# Minibinder design review: a Klosneuvirinae FtsJ domain protein

The surface under review is a patch of loops, with a neighbouring helix and strands, on a ribosomal RNA methyltransferase FtsJ domain protein from Klosneuvirinae. It mixes exposed tyrosines, charged side chains and accessible backbone. A 67-residue minibinder covers it mainly with its second and third helices and the loop between them. All structures and binding outcomes here are computed, not measured.

Target sequence, possibly one domain of the protein: MKIIIRPTKFHDITQMMEVNENSLPENYNREFWSQKFHEGKTHSFVAIGLGKVIGYIFCDDQSIISFAIDEMYRGKGIGKQLIHHCLNTYKSPVRLHVRVNNFTALKLYRSLGFTEAETLKDYYVEPVEDAYLMEWKPAGVRYLEHHKMNIK

Starting binder: MKSLKDLIKEARSIFSKLKKAAPVSQQAQDIFGRAVGSITEKKADKYLELFLKKYFKENPENEGLLN

The two are predicted to dock like this:
């Protein structure tokens, strides 16, 4: 099966919403998806398999808003491909929120160089759960921080 | 109690009033976005509560604006 990773298009919103509603407890109305699409289309990607959206990473200018792979297509490296495409579009730090008990997502994010910037009590609802706010920095930002550490 | 439509309308009215009084931080704007983007009353109400907590923590002088 051939998988295509490409930037989001407006007509992908319905299929992204379907993957989201089948995969995550954090769901949003169409107005939210439409507004955020206009704000973040340069950072957001879909995975296409068998002529349909099977995964997405949905972003704005500073953050990953929602990121999901259809259950039938997990374990094939699609998520890693999506987030690599996404992160390559940012020249400034990127943030995300993640449920503190989502160990699979945390393992992935840590492997990509995300670090925990803050813990937010009761950030999620249904069910109530704390979030980590995690941050990723482009290589140029890390280079500057390394040189600052070497000054003293 | 309140319908989702009514909760979102109330949230937008609150946001407009508070934004006039002080700039809304990016973190507070993100939480507000989740409130008006919610598909259930419980989530909309909870995220509105979190937005108000964040806003008034950052702008304690404005706590009386919604009374």
């Amino acid at each position: 099966m051939k998988i295509i990773i490409r930037p989001t298009k407006f007509h992908d919103i319905t299929q992204m919403m379907e993957v989201n509603e089948n995969s995550l407890p954090e769901n949003y109305n169409r107005e939210f998806w439409s507004q955020k699409f206009h704000e973040g289309k340069t950072h957001s990607f879909v995975a296409i398999g068998l002529g349909k959206v099977i995964g997405y990473i949905f972003c704005d200018d500073q953050s990953i808003i929602s990121f999901a792979i259809d259950e039938m297509y997990r374990g094939k490296g699609i998520g890693k491909q999506l987030i690599h495409h996404c992160l390559n579009t940012y020249k400034s730090p990127v943030r995300l929120h993640v449920r503190v008990n989502n160990f699979t997502a945390l393992k992935l994010y840590r492997s990509l160089g995300f670090t925990e910037a803050e813990t937010l009590k009761d950030y999620y609802v249904e069910p109530v759960e704390d979030a980590y706010l995690m941050e990723w920095k482009p290589a140029g930002v890390r280079y500057l921080e390394h040189h600052k550490m070497n000054i003293k | 109690m309140k319908s989702l439509k009514d909760l979102i309308k109330e949230a937008r009215s609150i946001f407009s009033k508070l934004k006039k009084a002080a700039p809304v931080s990016q973190q507070a704007q993100d939480i507000f976005g989740r409130a008006v983007g919610s598909i259930t009353e419980k989530k909309a109400d909870k995220y509105l509560e979190l937005f108000l907590k964040k806003y008034f923590k950052e702008n304690p002088e404005n706590e009386g604006l919604l009374n």

Each candidate mutates the current lead, the best binder so far, which is initially the starting design.

## 1. Ile8Ser

Following Ile8Ser, predicted binding to the target is essentially unaltered. Neither side chain at this first-helix position makes a lasting target contact, so the interface has little to lose. The starting design remains the lead.

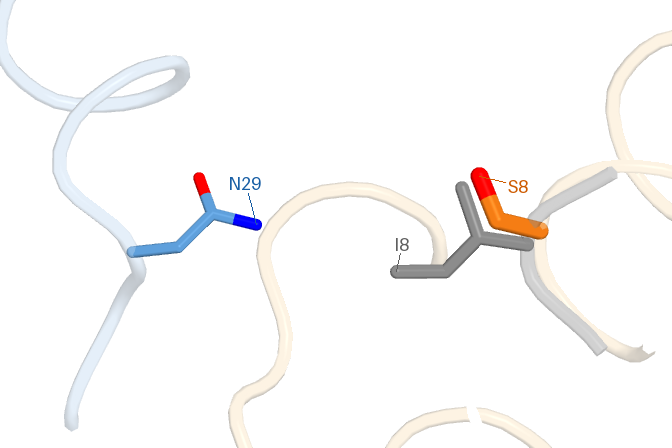
Ile8Ser near target Asn29, with the old side chain in gray, the new one in orange and target residues in blue. Dashes in these pictures mark polar contacts in a single prediction; the text follows the consensus of the predictions, so the two can differ.

## 2. Lys43Tyr and Lys54Asn

Next to the current lead, the Lys43Tyr and Lys54Asn variant is predicted to bind worse. In the third helix, Lys43 hydrogen bonds to the backbone of target Pro25 and rests against target Val125 and Glu126. Tyrosine keeps only the Glu126 contact, and position 54 stays clear of the target. The lost contacts may contribute, but the mutations cannot be judged separately. Neither is kept.

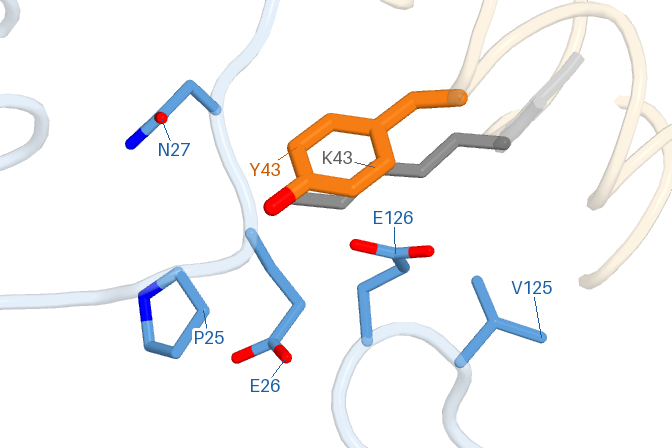
Lys43Tyr with target Pro25, Val125 and Glu126.

## 3. Gly33Asp and Lys43Tyr

For Gly33Asp with Lys43Tyr, the computed binding call is an improvement on the current lead. Gly33, in the second helix, only grazes target Phe32, whereas aspartate forms a salt bridge with target Lys36. Tyr43 now lies against target Val125 and hydrogen bonds to its backbone. Binder Arg34 also gains a hydrogen bond to the backbone of target Ile65.

Tyr43 thus appears in both a weaker and a stronger model. The new charge pair is a plausible difference, though Asp33 is not tested alone. Both mutations enter the lead.

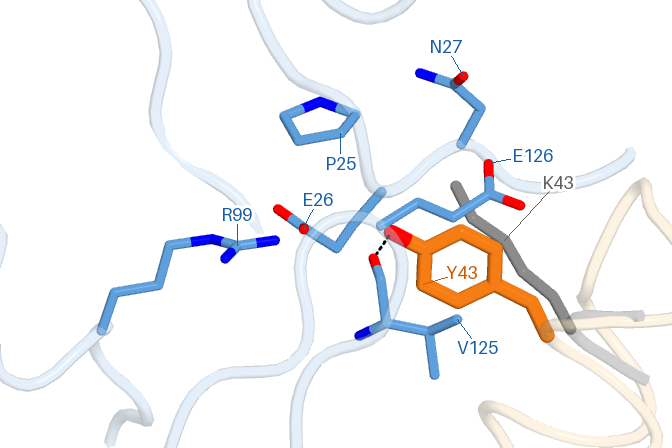
Lys43Tyr with target Pro25, Arg99, Val125 and Glu126.

## 4. Tyr47Gln

Judged against the current lead, the Tyr47Gln variant's predicted hold on the target is far looser. Tyr47, in the third helix, leans on target Tyr123; with glutamine, no reliable binding arrangement emerges. A flexible amide probably cannot replace the ring's broad packing surface. Tyr47 stays.

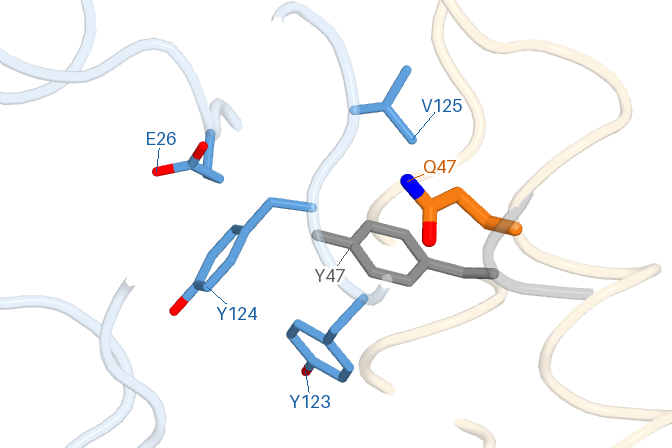
Tyr47Gln, overlaid on the earlier design's pose, with target Tyr123, Tyr124 and Val125.

## 5. Asp33His and Gly37Ser

Following Asp33His and Gly37Ser, predicted binding is sharply reduced. The variant has no dependable docked structure. Histidine removes the negative charge paired with target Lys36, while serine adds a side chain where the second helix hydrogen bonds to target Asn29, backbone to backbone. Either could be responsible, and both are dropped.

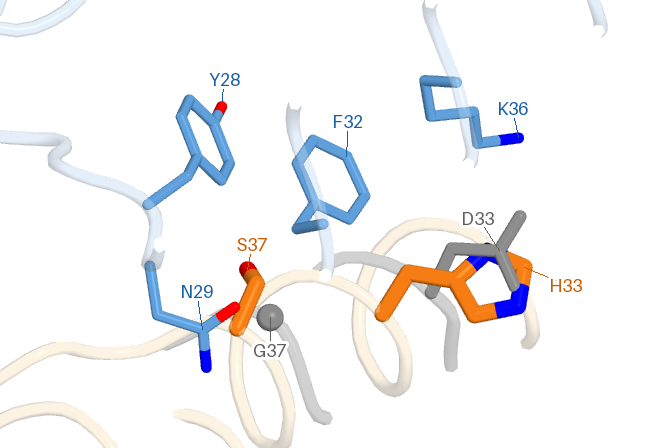
Gly37Ser and Asp33His with target Tyr28, Asn29, Phe32 and Lys36.

## 6. Ile39Tyr

Next to the current lead, Ile39Tyr is predicted to bind much worse. Ile39, in the binder's connecting loop, sits against target Asn27, Tyr28 and Asn29. Tyrosine retains these neighbours and adds a hydrogen bond to target Glu21. However, binder Arg34 loses its bond to target Ile65, and binder Asp33 approaches the similarly charged target Asp60. The bulky ring may gain local contacts at the expense of the wider fit. It is not kept.

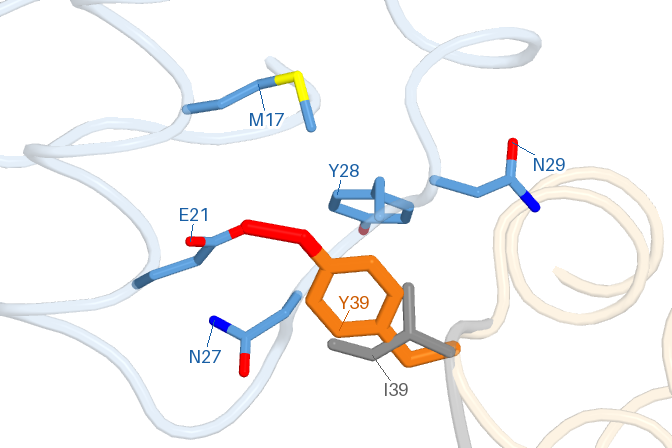
Ile39Tyr with target Glu21, Asn27, Tyr28 and Asn29.

## 7. Arg34Leu and Lys42Tyr

For Arg34Leu with Lys42Tyr, the computed call is greatly weakened binding relative to the current lead. From the second helix, Arg34 hydrogen bonds to target Tyr28, Tyr123 and the Ile65 backbone. From the third, Lys42 forms a salt bridge with target Glu126. Leucine cannot donate those bonds and tyrosine lacks the charge, which may explain why the model finds no convincing placement. The lead is unchanged.

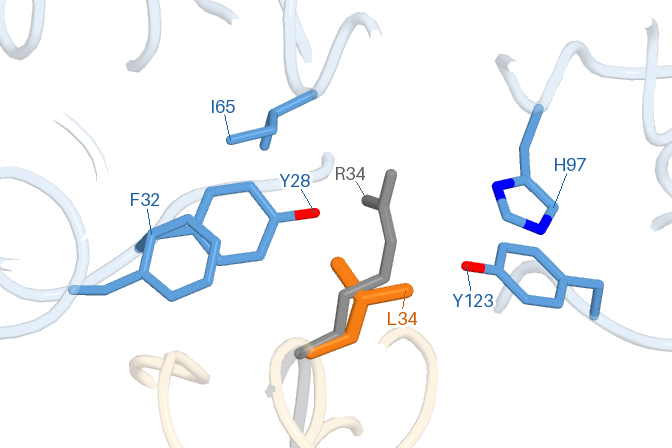
Arg34Leu, overlaid on the earlier design's pose, with target Tyr28, Phe32, Ile65 and Tyr123.

## 8. Lys46Glu

Judged against the current lead, Lys46Glu has a far looser predicted hold. Lys46, in the third helix, hydrogen bonds to the backbone of target Asp122 and lies against target Val125. Glutamate cannot donate that bond and would bring negative charge toward an acidic loop. Both effects could explain why this variant cannot be placed with confidence. Lys46 stays.

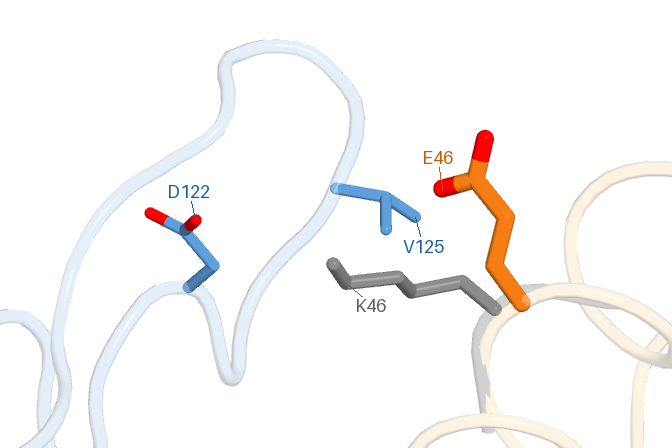
Lys46Glu with target Asp122 and Val125.

## 9. Arg34Ala and Lys42Glu

Following Arg34Ala and Lys42Glu, predicted binding falls steeply. No trustworthy complex results. Alanine removes the reach and hydrogen bonding of Arg34, and glutamate would face target Glu126 with a like charge. Together with candidate 7, this suggests that at least one of these basic residues is important, without showing which. Both are retained.

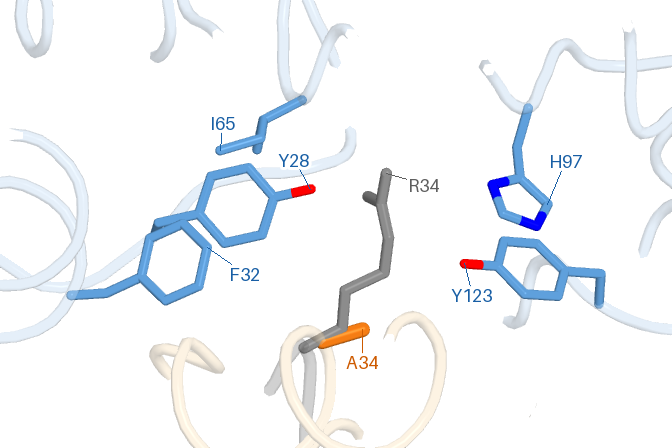
Arg34Ala with target Tyr28, Phe32, Ile65 and Tyr123.

## 10. Thr40Asn

Next to the current lead, Thr40Asn is predicted to bind better. Thr40, in the connecting loop, has no persistent target contact, and asparagine only brushes target Glu126, which hardly explains the gain.

More changes occur elsewhere. Binder Asp30 forms a salt bridge with target Lys36, binder Arg34 meets target Phe32, and binder Tyr47 hydrogen bonds to target Tyr28. Hydrogen bonds from Arg34 to target Tyr123 and from binder Val36 to target Asn29 disappear. Asparagine may adjust the loop so that the flanking helices sit better. It joins the lead.

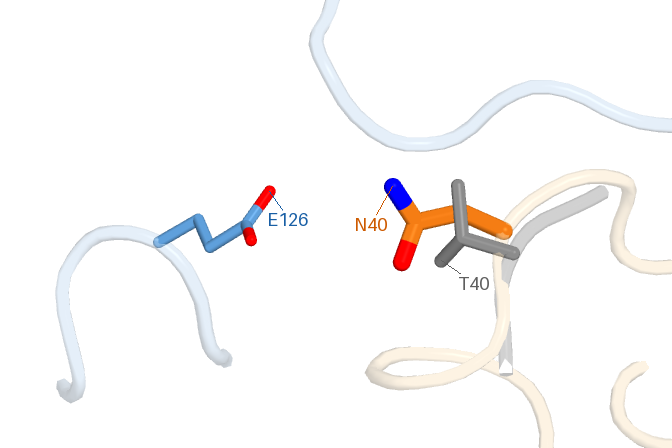
Thr40Asn with target Glu126.

## 11. Gly37Leu

For Gly37Leu, the computed call is much weaker binding than the current lead. Gly37 hydrogen bonds through its backbone to target Asn29, while the leucine variant yields no credible docking. This single mutation suggests that the close approach needs glycine's small size or backbone freedom, which would also fit candidate 5. Gly37 stays.

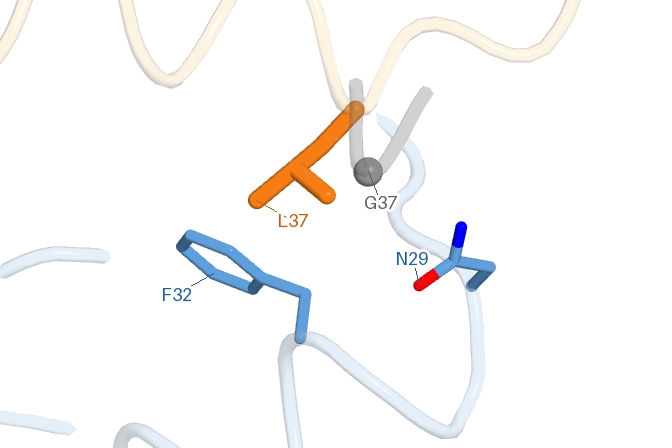
Gly37Leu with target Asn29 and Phe32.

## 12. Gln26Arg and Ile39Thr

Judged against the current lead, the Gln26Arg and Ile39Thr variant has a firmer predicted hold. In the second helix, Gln26 rests against target Gln62. Arginine keeps that contact and adds salt bridges to target Asp60 and Asp61.

Threonine, branched like isoleucine but smaller, preserves the backbone bond to target Asn27 and the packing against target Tyr28 and Asn29. It also adds a side-chain hydrogen bond to the Asn27 backbone, and binder Val36 regains its bond to target Asn29. Both mutations look chemically well matched, and they are carried forward with the credit undivided.

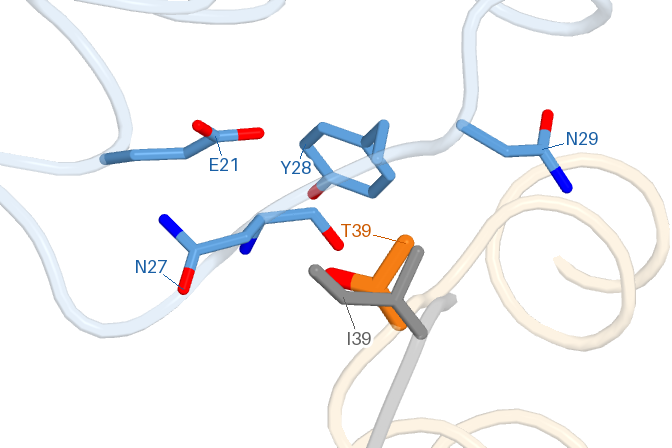
Ile39Thr with target Asn27, Tyr28 and Asn29.

## 13. Ser38Tyr

Following Ser38Tyr, predicted binding is reduced. Ser38, in the connecting loop, skims target Asn27 and Tyr28, whereas tyrosine presses against target Glu26 and Tyr28. Binder Arg34 stops packing against Tyr28, and binder Tyr47 moves its hydrogen bond from that residue to target Tyr123. The added ring seems to disrupt the existing arrangement around Tyr28. Ser38 stays.

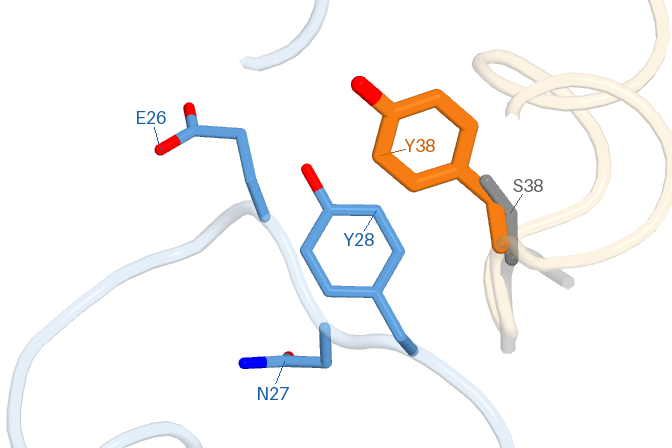
Ser38Tyr with target Glu26, Asn27 and Tyr28.

## 14. Phe15Lys

Next to the current lead, Phe15Lys is predicted to bind about equally well. The chemical change is large, but neither residue engages the target from this first-helix position. The lead keeps Phe15.

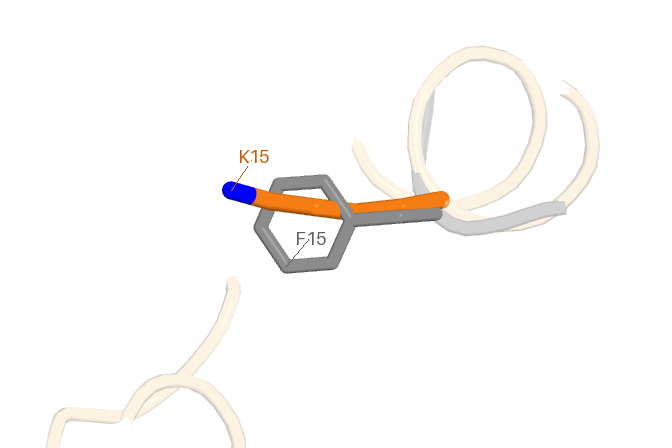
Phe15Lys, with no target residue near enough to be drawn.

## 15. Ile14Val and Glu58Asp

For Ile14Val with Glu58Asp, the computed call is essentially unchanged relative to the current lead. These conservative mutations shorten side chains in the first and third helices, neither in sustained contact with the target. They are not adopted.

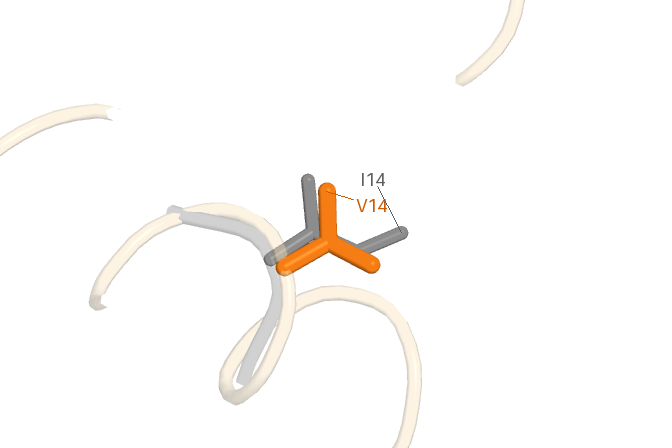
Ile14Val, with no target residue near enough to be drawn.

## 16. Gly37Tyr and Thr39His

Judged against the current lead, the Gly37Tyr and Thr39His variant has a much looser predicted hold. Tyr37 keeps a backbone bond to target Asn29 and reaches target Glu31, Phe32 and Gln35. His39 packs against the target loop but loses threonine's hydrogen bonds to target Asn27. The binder shifts, and its Asp30 loses the salt bridge to target Lys36. Crowding at either position could cause this, in keeping with candidates 6 and 11. Both mutations are dropped.

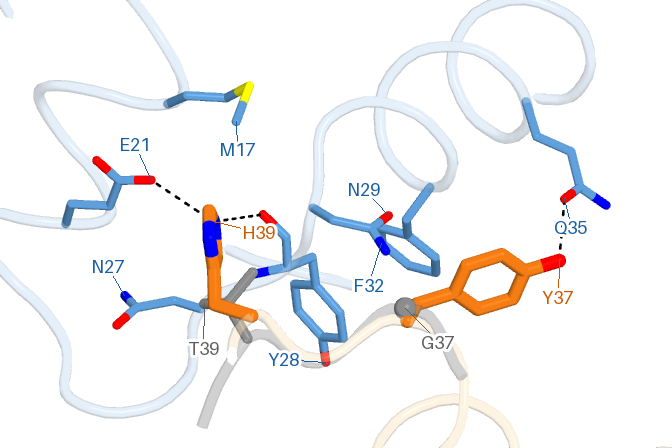
Gly37Tyr and Thr39His with target Asn27, Tyr28, Asn29, Phe32 and Gln35.

## 17. Asp33Phe and Tyr43Met

Following Asp33Phe and Tyr43Met, predicted binding is reduced. Phenylalanine lies against target Phe32, Gln35 and Lys36 but gives up aspartate's hydrogen bond to Gln35 and salt bridge to Lys36. In the current lead, Tyr43 spans target Pro25, Glu26, Tyr124 and Val125, hydrogen bonding to target Glu26, Arg99 and the Val125 backbone. Methionine retains only the Val125 packing. Lost polar contacts at either site could explain the decline, and the lead stands.

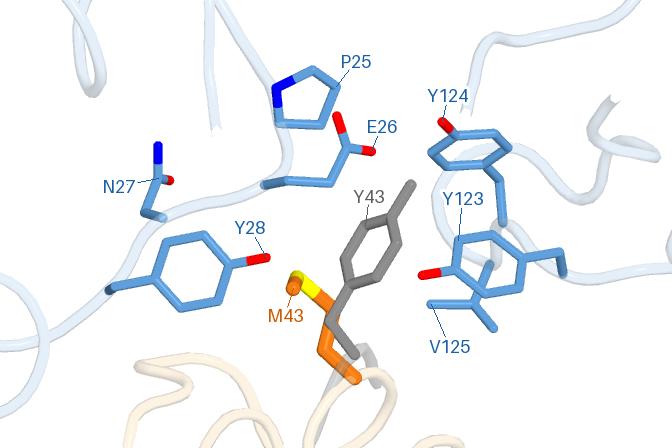
Tyr43Met with target Pro25, Glu26, Tyr124 and Val125.

## The best design and what the target wants

Candidate 12 is the best design, carrying Gln26Arg, Gly33Asp, Ile39Thr, Thr40Asn and Lys43Tyr. It is predicted to bind far better than the starting binder, with a confidently modelled interface.

Final binder: MKSLKDLIKEARSIFSKLKKAAPVSRQAQDIFDRAVGSTNEKYADKYLELFLKKYFKENPENEGLLN

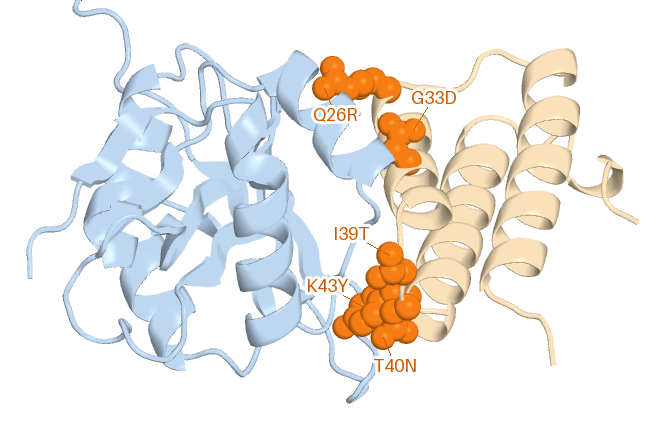
The final complex, with the target in pale blue, the binder in pale orange and side chains that differ from the start as orange spheres.

Along the second helix, the predictions favor matched charges: Arg26 toward target Asp60 and Asp61, and Asp30 and Asp33 toward target Lys36. They also favor keeping Arg34 to reach target Tyr28 and the Ile65 backbone. Beside target residues 27 to 29, they favor compact residues, namely Gly37, Ser38 and Thr39. Next comes Asn40, which hydrogen bonds to target Glu126 in the final model.

Along the third helix, the models favor Lys42 and Lys46 facing the acidic loop from target Asp122 to Glu126. Tyr43 and Tyr47 supply both packing and hydrogen bonds, and binder Leu50 rests on target Tyr123. Support is most direct at positions 37 to 40, 46 and 47, where single mutations change the predicted outcome. The preferences at 26, 33, 34, 42 and 43, and for threonine over isoleucine at 39, rest on paired mutations.

The predictions argue against bulky side chains at binder positions 37 to 39, even when they add contacts, and against a negative charge at 46 or losing the ring at 47. The first-helix mutations tested make little predicted difference.